Side-chain requirements of a minibinder against a Flavobacteriaceae response regulator

The surface covered by the binder was a hydrophobic patch with an acidic rim, formed by helices and adjoining loops of a response regulator from Flavobacteriaceae. Leucine, isoleucine, valine, proline and phenylalanine supplied the nonpolar area, and aspartate and glutamate bordered it. All effects on binding described here were predicted by computation, as were the structures, and none was measured.

Target sequence, possibly a single domain of the protein: MKEIFIVEDDQDIRELIELLLSDAYTVRSFPNAERFKNSIATGRPDLILMDIMLPDGNGQEMCKKLAQNKETNEIPVILMSAHTDIVDETACDFIAKPFDVDDLLLRIEKHINA

Starting sequence of the 72-residue binder: SGVYILMRSLEWARRVRVTLEELKILLRYAIKTLGPELAEIKRYVEGVVAEEEGDVEEIIDDIVRRFGSLAQ

The predicted pose of the binder on its target:
């Protein structure tokens, strides 16, 4: 079963995404960048779903760092945005919040099965 | 719109046959997407989340009947 890491500080959104994905994927969620960074150091998921705006970091900058590291550069990353301010040199796809549940599921499936 | 997102979530919930507690997870998300101009829907959905019992299909039908036309 493929594994997905979710980085999202809002508990309600974390619970929703866990509900949407747990039938098809193993899901681990993190409320902040620090806990995600600790986990990615010892285990690598098949996909990362991450907020751009985190209390202790910027998901777009973290996506760039993941893309530069040979141990993580093959992991697809989808950024979640509450803003439309997207940097054009990202190696990451994105989805706007609030999201359509089917759109999120299709986007994840596309990347995981690619 | 927040109403559109709510209706899409309810379609998914019916399709996968969520439990009442799982429906409440969806509804808590929907509450966050509903702006202040949608206070009536928000209050109604908050009431559903607060209840301990209920039939999921009837709840979904009622929300769709009351508010589905606003998703247009």
């Amino acid at each position: 079963m493929k594994e997905i890491f979710i980085v999202e500080d809002d508990q309600d959104i974390r619970e929703l995404i866990e509900l949407l994905l747990s039938d098809a994927y193993t899901v681990r969620s993190f409320p902040n960048a620090e806990r995600f960074k600790n986990s990615i150091a010892t285990g690598r998921p098949d996909l990362i779903l991450m907020d751009i705006m985190l209390p202790d970091g910027n998901g777009q900058e973290m996506c760039k760092k993941l893309a530069q590291n040979k141990e993580t550069n093959e992991i697809p990353v989808i950024l979640m945005s509450a803003h439309t301010d997207i940097v054009d040199e990202t190696a990451c796809d994105f989805i706007a919040k609030p999201f359509d549940v089917d759109d999120l599921l299709l986007r994840i499936e596309k990347h995981i099965n690619a | 719109s927040g109403v559109y997102i709510l209706m899409r979530s309810l379609e998914w919930a019916r399709r996968v046959r969520v439990t009442l507690e799982e429906l409440k997870i969806l509804l808590r998300y929907a509450i966050k997407t509903l702006g202040p101009e949608l206070a009536e829907i928000k209050r109604y959905v908050e009431g559903v989340v607060a209840e301990e019992e209920g039939d999921v299909e009837e709840i979904i039908d009622d929300i769709v009947r009351r508010f589905g036309s606003l998703a247009q």

On binder helix 1, Trp12 lay against target Leu19, Leu20 and Val101, while Tyr4, Arg8 and Arg15 engaged the target's Asp100 and Asp102 region. Binder helix 2 placed Ile25, Leu26 and Tyr29 around target Leu16, and its Arg28 and Lys32 faced target Asp10, Asp12 and Glu15. Each variant was made by mutating the best binder so far, termed the reference, and was compared with it. The starting design was the first reference.

(1) R8L with R28Q was predicted to weaken binding greatly. Binder Arg8 had formed salt bridges with target Asp100 and Asp102, and binder Arg28 with target Asp12 and Glu15. The variant could not be placed reliably on the target, plausibly because neutral side chains could not replace those charge pairs.

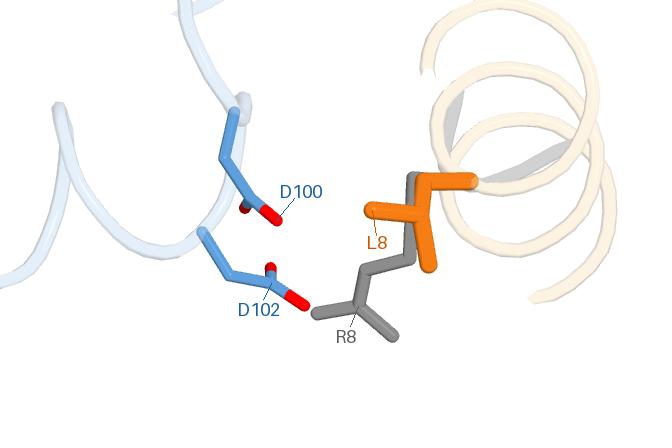
R8L beside target Asp100 and Asp102, with the old side chain in gray, the new in orange and target residues in blue. The close-ups each come from a single predicted structure, whose polar contacts are dashed; a bond that most other predictions lack is treated as absent in the text.

(2) Combining E22G and I25F was predicted to diminish binding sharply. Binder Glu22 had rested on target Leu19, and binder Ile25 on target Glu15, Leu16 and Leu19. No dependable bound arrangement emerged. Glycine may have destabilized helix 2, or the aromatic ring may have fitted poorly.

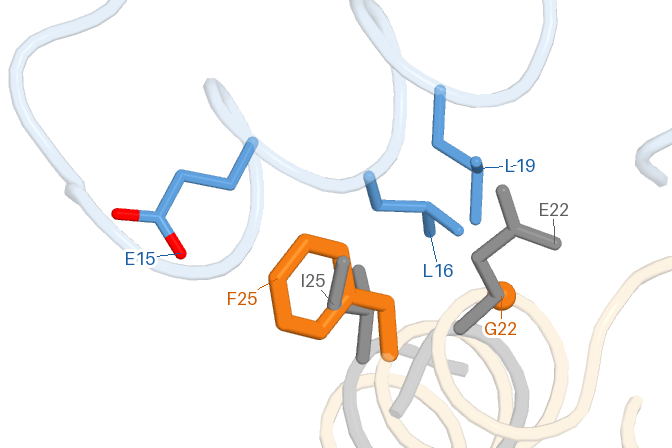
I25F and E22G with target Glu15, Leu16 and Leu19.

(3) The mutations I25Y and L26W were predicted to weaken binding severely. Both original aliphatic side chains had contacted target Leu16 and Leu19. The variant's position was uncertain, so crowding of these leucines by the larger rings remained only a likely explanation.

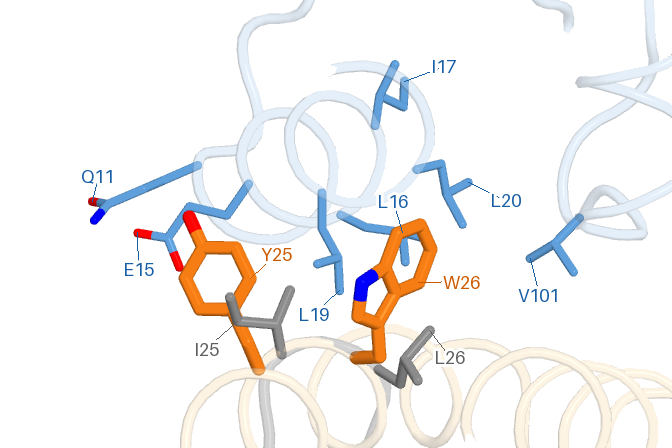
I25Y and L26W laid onto the earlier design's pose, near target Glu15, Leu16, Leu19 and Leu20.

(4) Together, Y4K and R8K were predicted to diminish binding. Binder Lys4 lost the tyrosine's hydrogen bond to target Asp100, and binder Lys8 kept a salt bridge to target Asp100 but not Asp102. Binder Ile5 also lost contact with target Asp100. Extra positive charge apparently could not compensate for these specific interactions.

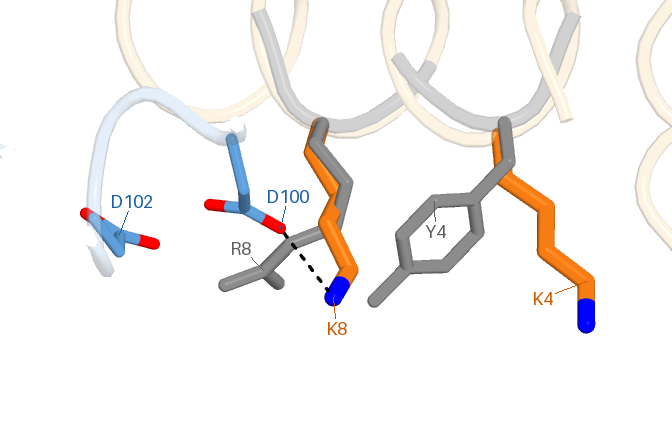
R8K and Y4K with target Asp100 and Asp102.

(5) A variant carrying R28Y and Y29W was predicted to have greatly weakened binding. Binder Tyr28 still touched target Asp12 but lacked the arginine's salt bridges. Binder Trp29 retained target Ile13, Leu16 and Pro98, yet lost both packing against target Phe99 and the hydrogen bond to its backbone, which probably required the tyrosine hydroxyl.

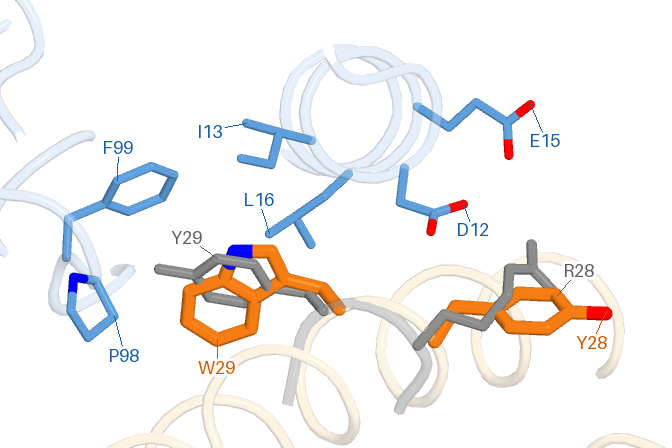
Y29W and R28Y with target Asp12, Ile13, Glu15, Leu16, Pro98 and Phe99.

(6) W12Q paired with R15K was predicted to diminish binding markedly. Where the tryptophan had covered target Leu19, Leu20 and Val101, binder Gln12 only grazed the surface, and binder Lys15 lost the salt bridge to target Asp102. A smaller, polar amide seemed poorly suited to the hydrophobic patch, although neither mutation was tested alone.

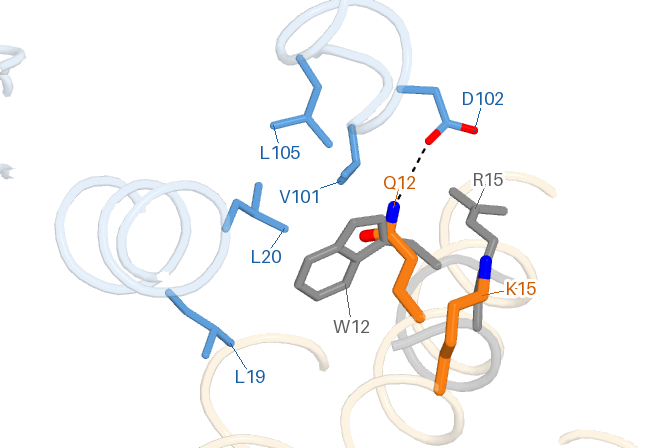
W12Q and R15K with target Leu19, Leu20, Val101, Asp102 and Leu105.

(7) S9L together with L23F was predicted to strengthen binding, and this variant became the reference. Binder Ser9 had brushed target Val101, and the leucine added only a glancing contact with target Leu16. Binder position 23 had no persistent target contact before or after, while binder Leu26 lost its packing on target Leu16. The contacts did not explain the gain.

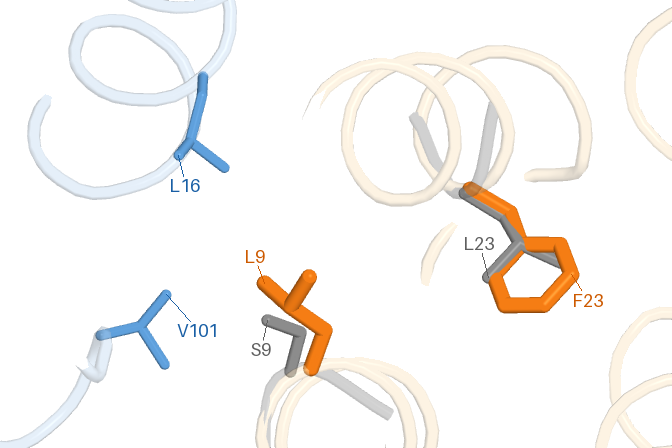
S9L and L23F with target Leu16 and Val101.

(8) The single mutation V16R was predicted to boost binding and was carried forward. Binder Val16 had made no lasting contact with the target, whereas the longer arginine lay against target Asp23 and formed a salt bridge with it. Either this new pairing or the removal of valine, which is relatively unfavorable in helices, could have helped.

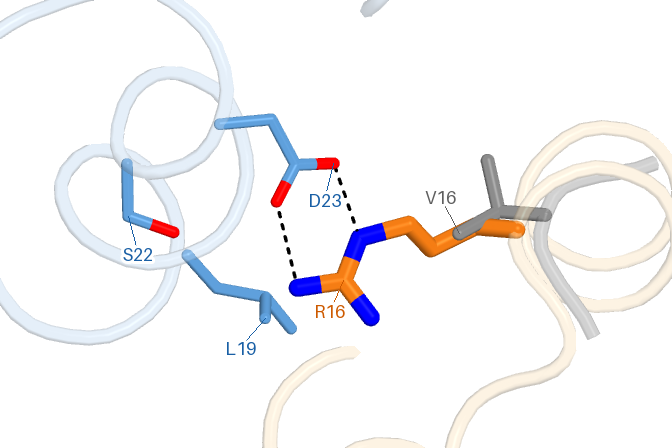
V16R with target Leu19, Ser22 and Asp23.

(9) T33A was predicted to leave binding essentially unchanged, and the reference kept its threonine. Both side chains at binder position 33 rested on target Pro98, which suggested that a small residue sufficed and that the hydroxyl contributed little.

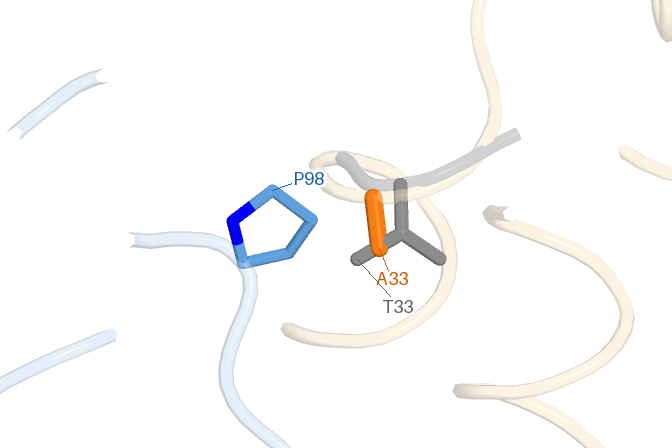
T33A beside target Pro98.

(10) Introducing L9V and V48I was predicted to strengthen binding, so both entered the reference. Binder Leu9, which by then sat against target Val101, gave way to a valine that scarcely reached it. Position 48, on binder helix 3, made no stable target contact in either form. The interface offered no explanation, though packing within the binder may have improved.

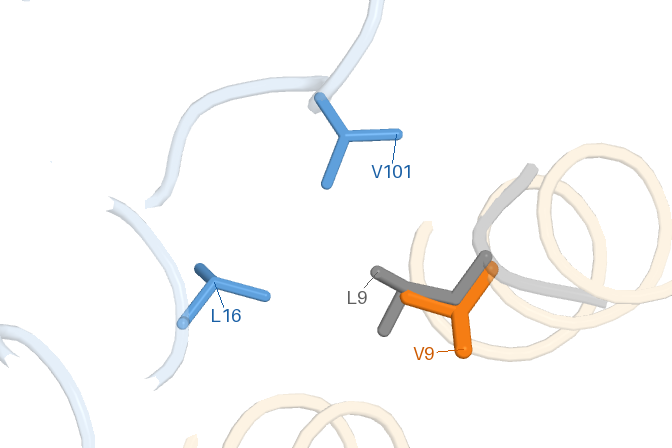
L9V with target Leu16 and Val101.

(11) On its own, R8E was predicted to weaken binding. Binder Glu8 hydrogen-bonded to the backbone of target Val101 and Asp102, but put a negative charge beside target Asp100 and Asp102, the arginine's former salt-bridge partners. Binder Tyr4 also lost its hydrogen bond. Repulsion and lost interactions probably outweighed the new contacts.

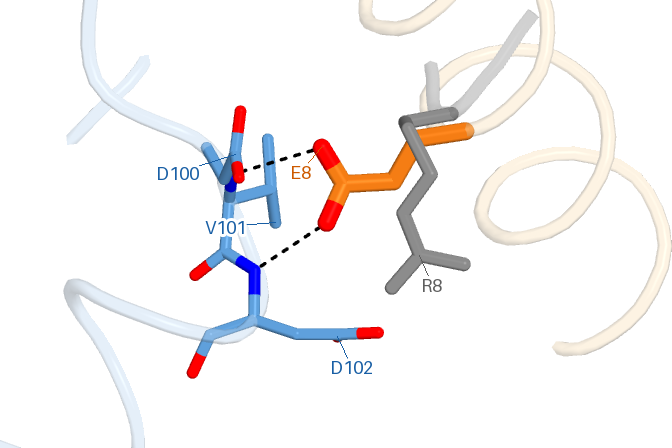
R8E with target Asp100, Val101 and Asp102.

(12) I5K with R8K was predicted to diminish binding greatly. Binder position 5 exchanged light contact with target Phe99 and Asp100 for packing on target Pro98. Binder Lys8 paired only with target Asp102, and the hydrogen bond from binder Tyr4 disappeared. As in variant 4, lysine seemed unable to span the aspartates as arginine's broad guanidinium group had.

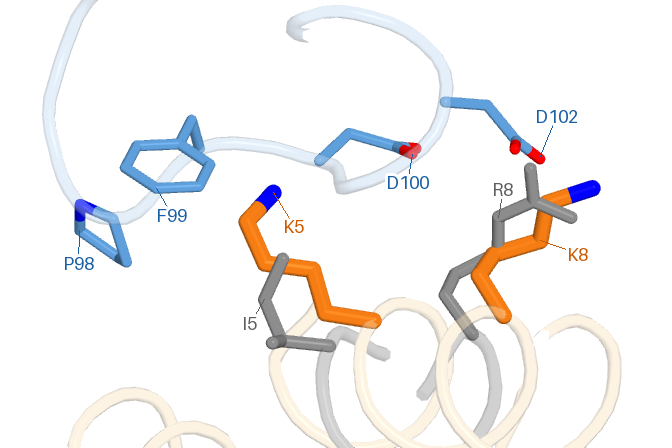
R8K and I5K with target Pro98, Phe99, Asp100 and Asp102.

(13) The pair W12M and T33M was predicted to weaken binding sharply. Binder Met12 kept target Leu20 and Val101 but lost Leu19 and Leu105, both covered by tryptophan in the reference. Binder Met33 still met target Pro98, and binder Arg16 gained hydrogen bonds to the backbone of target Leu19 and Leu20. Reduced hydrophobic coverage was a plausible cause, though the mutations were not separated.

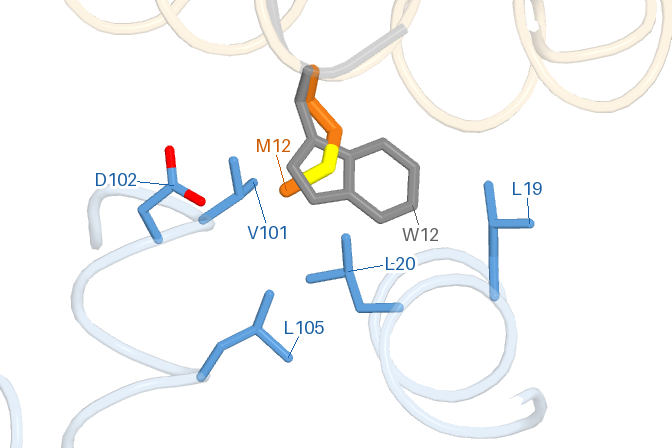
W12M with target Leu19, Leu20, Val101, Asp102 and Leu105.

(14) With I5V and E22L, binding was predicted to diminish severely. Binder Ile5 had only skimmed target Phe99 and Asp100, and binder Glu22 had leaned on target Leu19. The variant had no trustworthy placement, and these modest former contacts did not account for so large an effect.

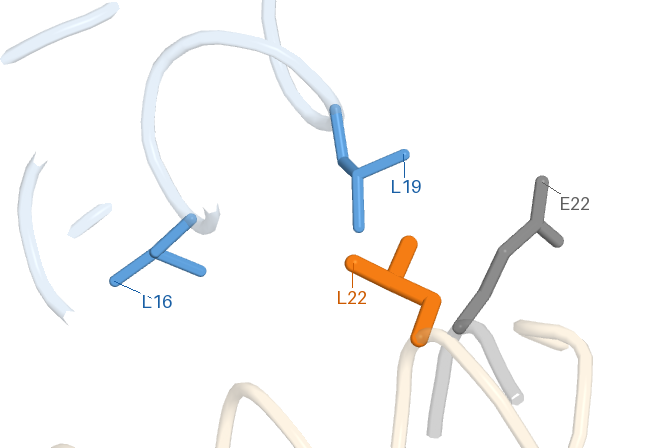
E22L with target Leu16 and Leu19.

(15) R16S was predicted to have little effect on binding, and the reference retained arginine. Binder Ser16 gave up both the packing and the salt bridge with target Asp23. That pairing therefore appeared dispensable, at least in this background, and the gain in variant 8 may have owed more to removing valine.

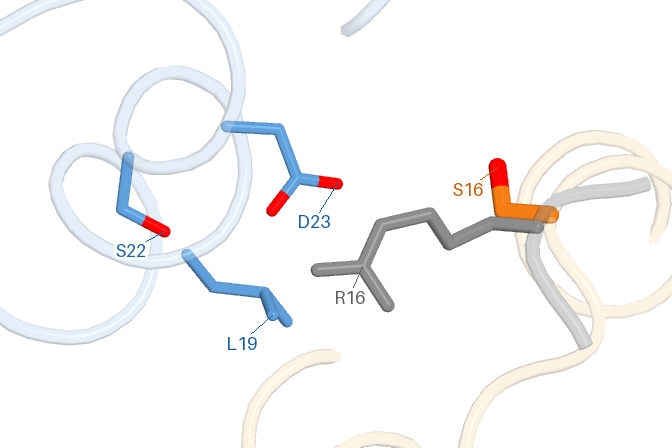
R16S with target Leu19, Ser22 and Asp23.

(16) I25R combined with Y29F was predicted to weaken binding greatly. Arginine introduced a charge where binder Ile25 had met target Leu16 and Leu19, and phenylalanine lacked the hydroxyl available to bond with the backbone of target Phe99. Either change could have mattered, but the modelled complex was too uncertain to distinguish them.

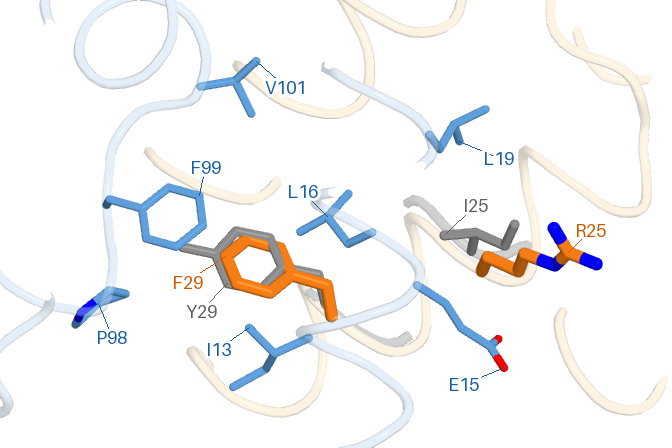
Y29F and I25R with target residues including Glu15, Leu16, Leu19 and Phe99.

(17) By itself, I25G was predicted to diminish binding sharply. Binder Gly25 retained none of the isoleucine's packing against target Glu15, Leu16 and Leu19. This variant isolated the importance of position 25, where glycine probably both removed nonpolar contact and made the helix more flexible.

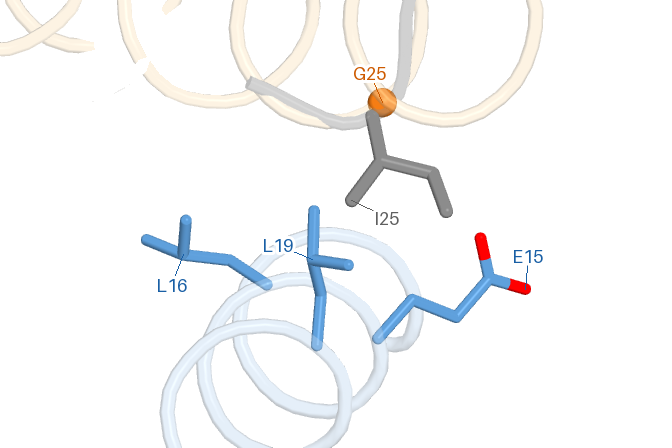
I25G with target Glu15, Leu16 and Leu19.

(18) R15K and Y29I were jointly predicted to weaken binding severely. Binder Arg15 had paired with target Asp102, and binder Tyr29 had contacted target Leu16 and Phe99. No reliable complex was obtained. Isoleucine could not reproduce the tyrosine's reach or hydrogen bond, although the lysine may also have contributed.

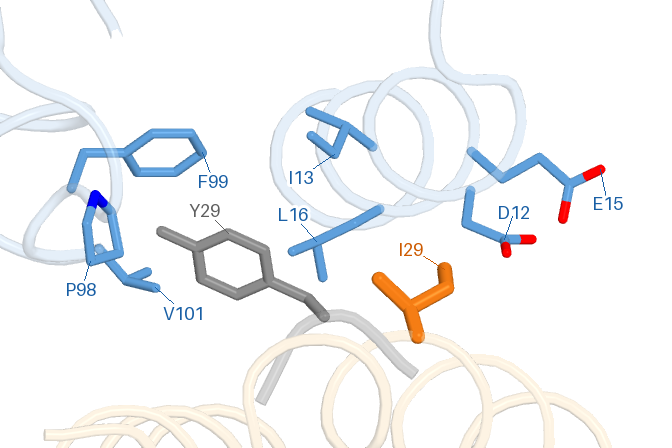
Y29I with target residues including Ile13, Leu16, Pro98 and Phe99.

(19) I5K alongside I25D was predicted to diminish binding greatly. Binder Ile5 had been a marginal contact, whereas binder Ile25 had sat on target Glu15, Leu16 and Leu19. The variant's placement was unresolved. Aspartate would presumably have suited neither the leucines nor the like-charged glutamate, but its effect was not separated from the lysine's.

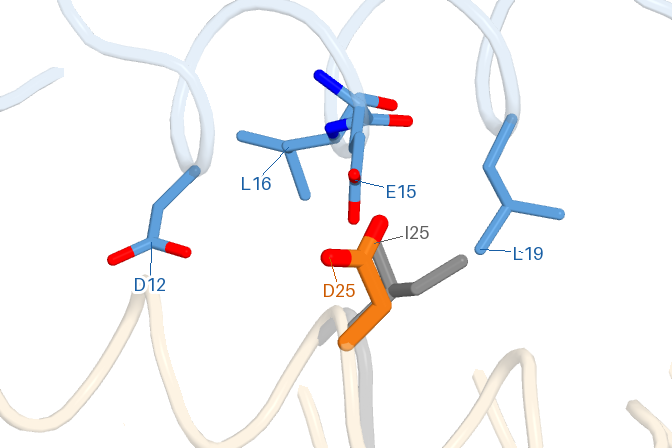
I25D laid onto the earlier design's pose, near target Asp12, Glu15, Leu16 and Leu19.

The best design overall was variant 10, which differed from the start by S9V, V16R, L23F and V48I. These mutations together were predicted to strengthen binding greatly, and the interface was modelled with confidence.

Final binder sequence: SGVYILMRVLEWARRRRVTLEEFKILLRYAIKTLGPELAEIKRYVEGIVAEEEGDVEEIIDDIVRRFGSLAQ

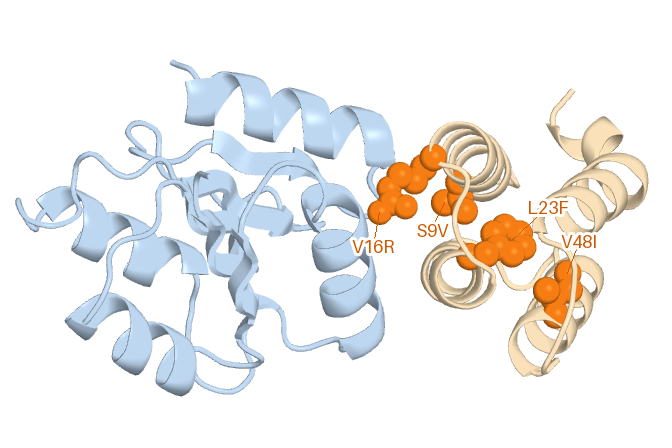
The whole final complex, with the target in pale blue, the binder in pale orange and side chains that differ from the start as orange spheres.

Overall, the predictions favored a closely fitted hydrophobic center: binder Trp12 across target Leu19, Leu20, Val101 and Leu105, binder Ile25 on target Leu16 and Leu19, and binder Tyr29 hydrogen-bonded to the backbone of target Phe99. Around the rim they favored binder Arg8 and Arg15 at the target's Asp100 and Asp102 region, supported by binder Tyr4, and binder Arg28 and Lys32 at target Asp10, Asp12 and Glu15. Among these binder positions, only 8 and 25 were tested singly, and 32 was never varied.

Binder position 33 accepted threonine or alanine, and position 16 arginine or serine. The predicted gains arose at positions that initially had little or no target contact, with the main interface residues left in place. The predictions argued against an acid at binder position 8 and glycine at 25. On the less direct evidence of paired mutations, they also disfavored aromatic or charged residues at 25, smaller residues at 12, lysine at 8 or 15, and replacement of binder Ile5, Glu22, Arg28 or Tyr29.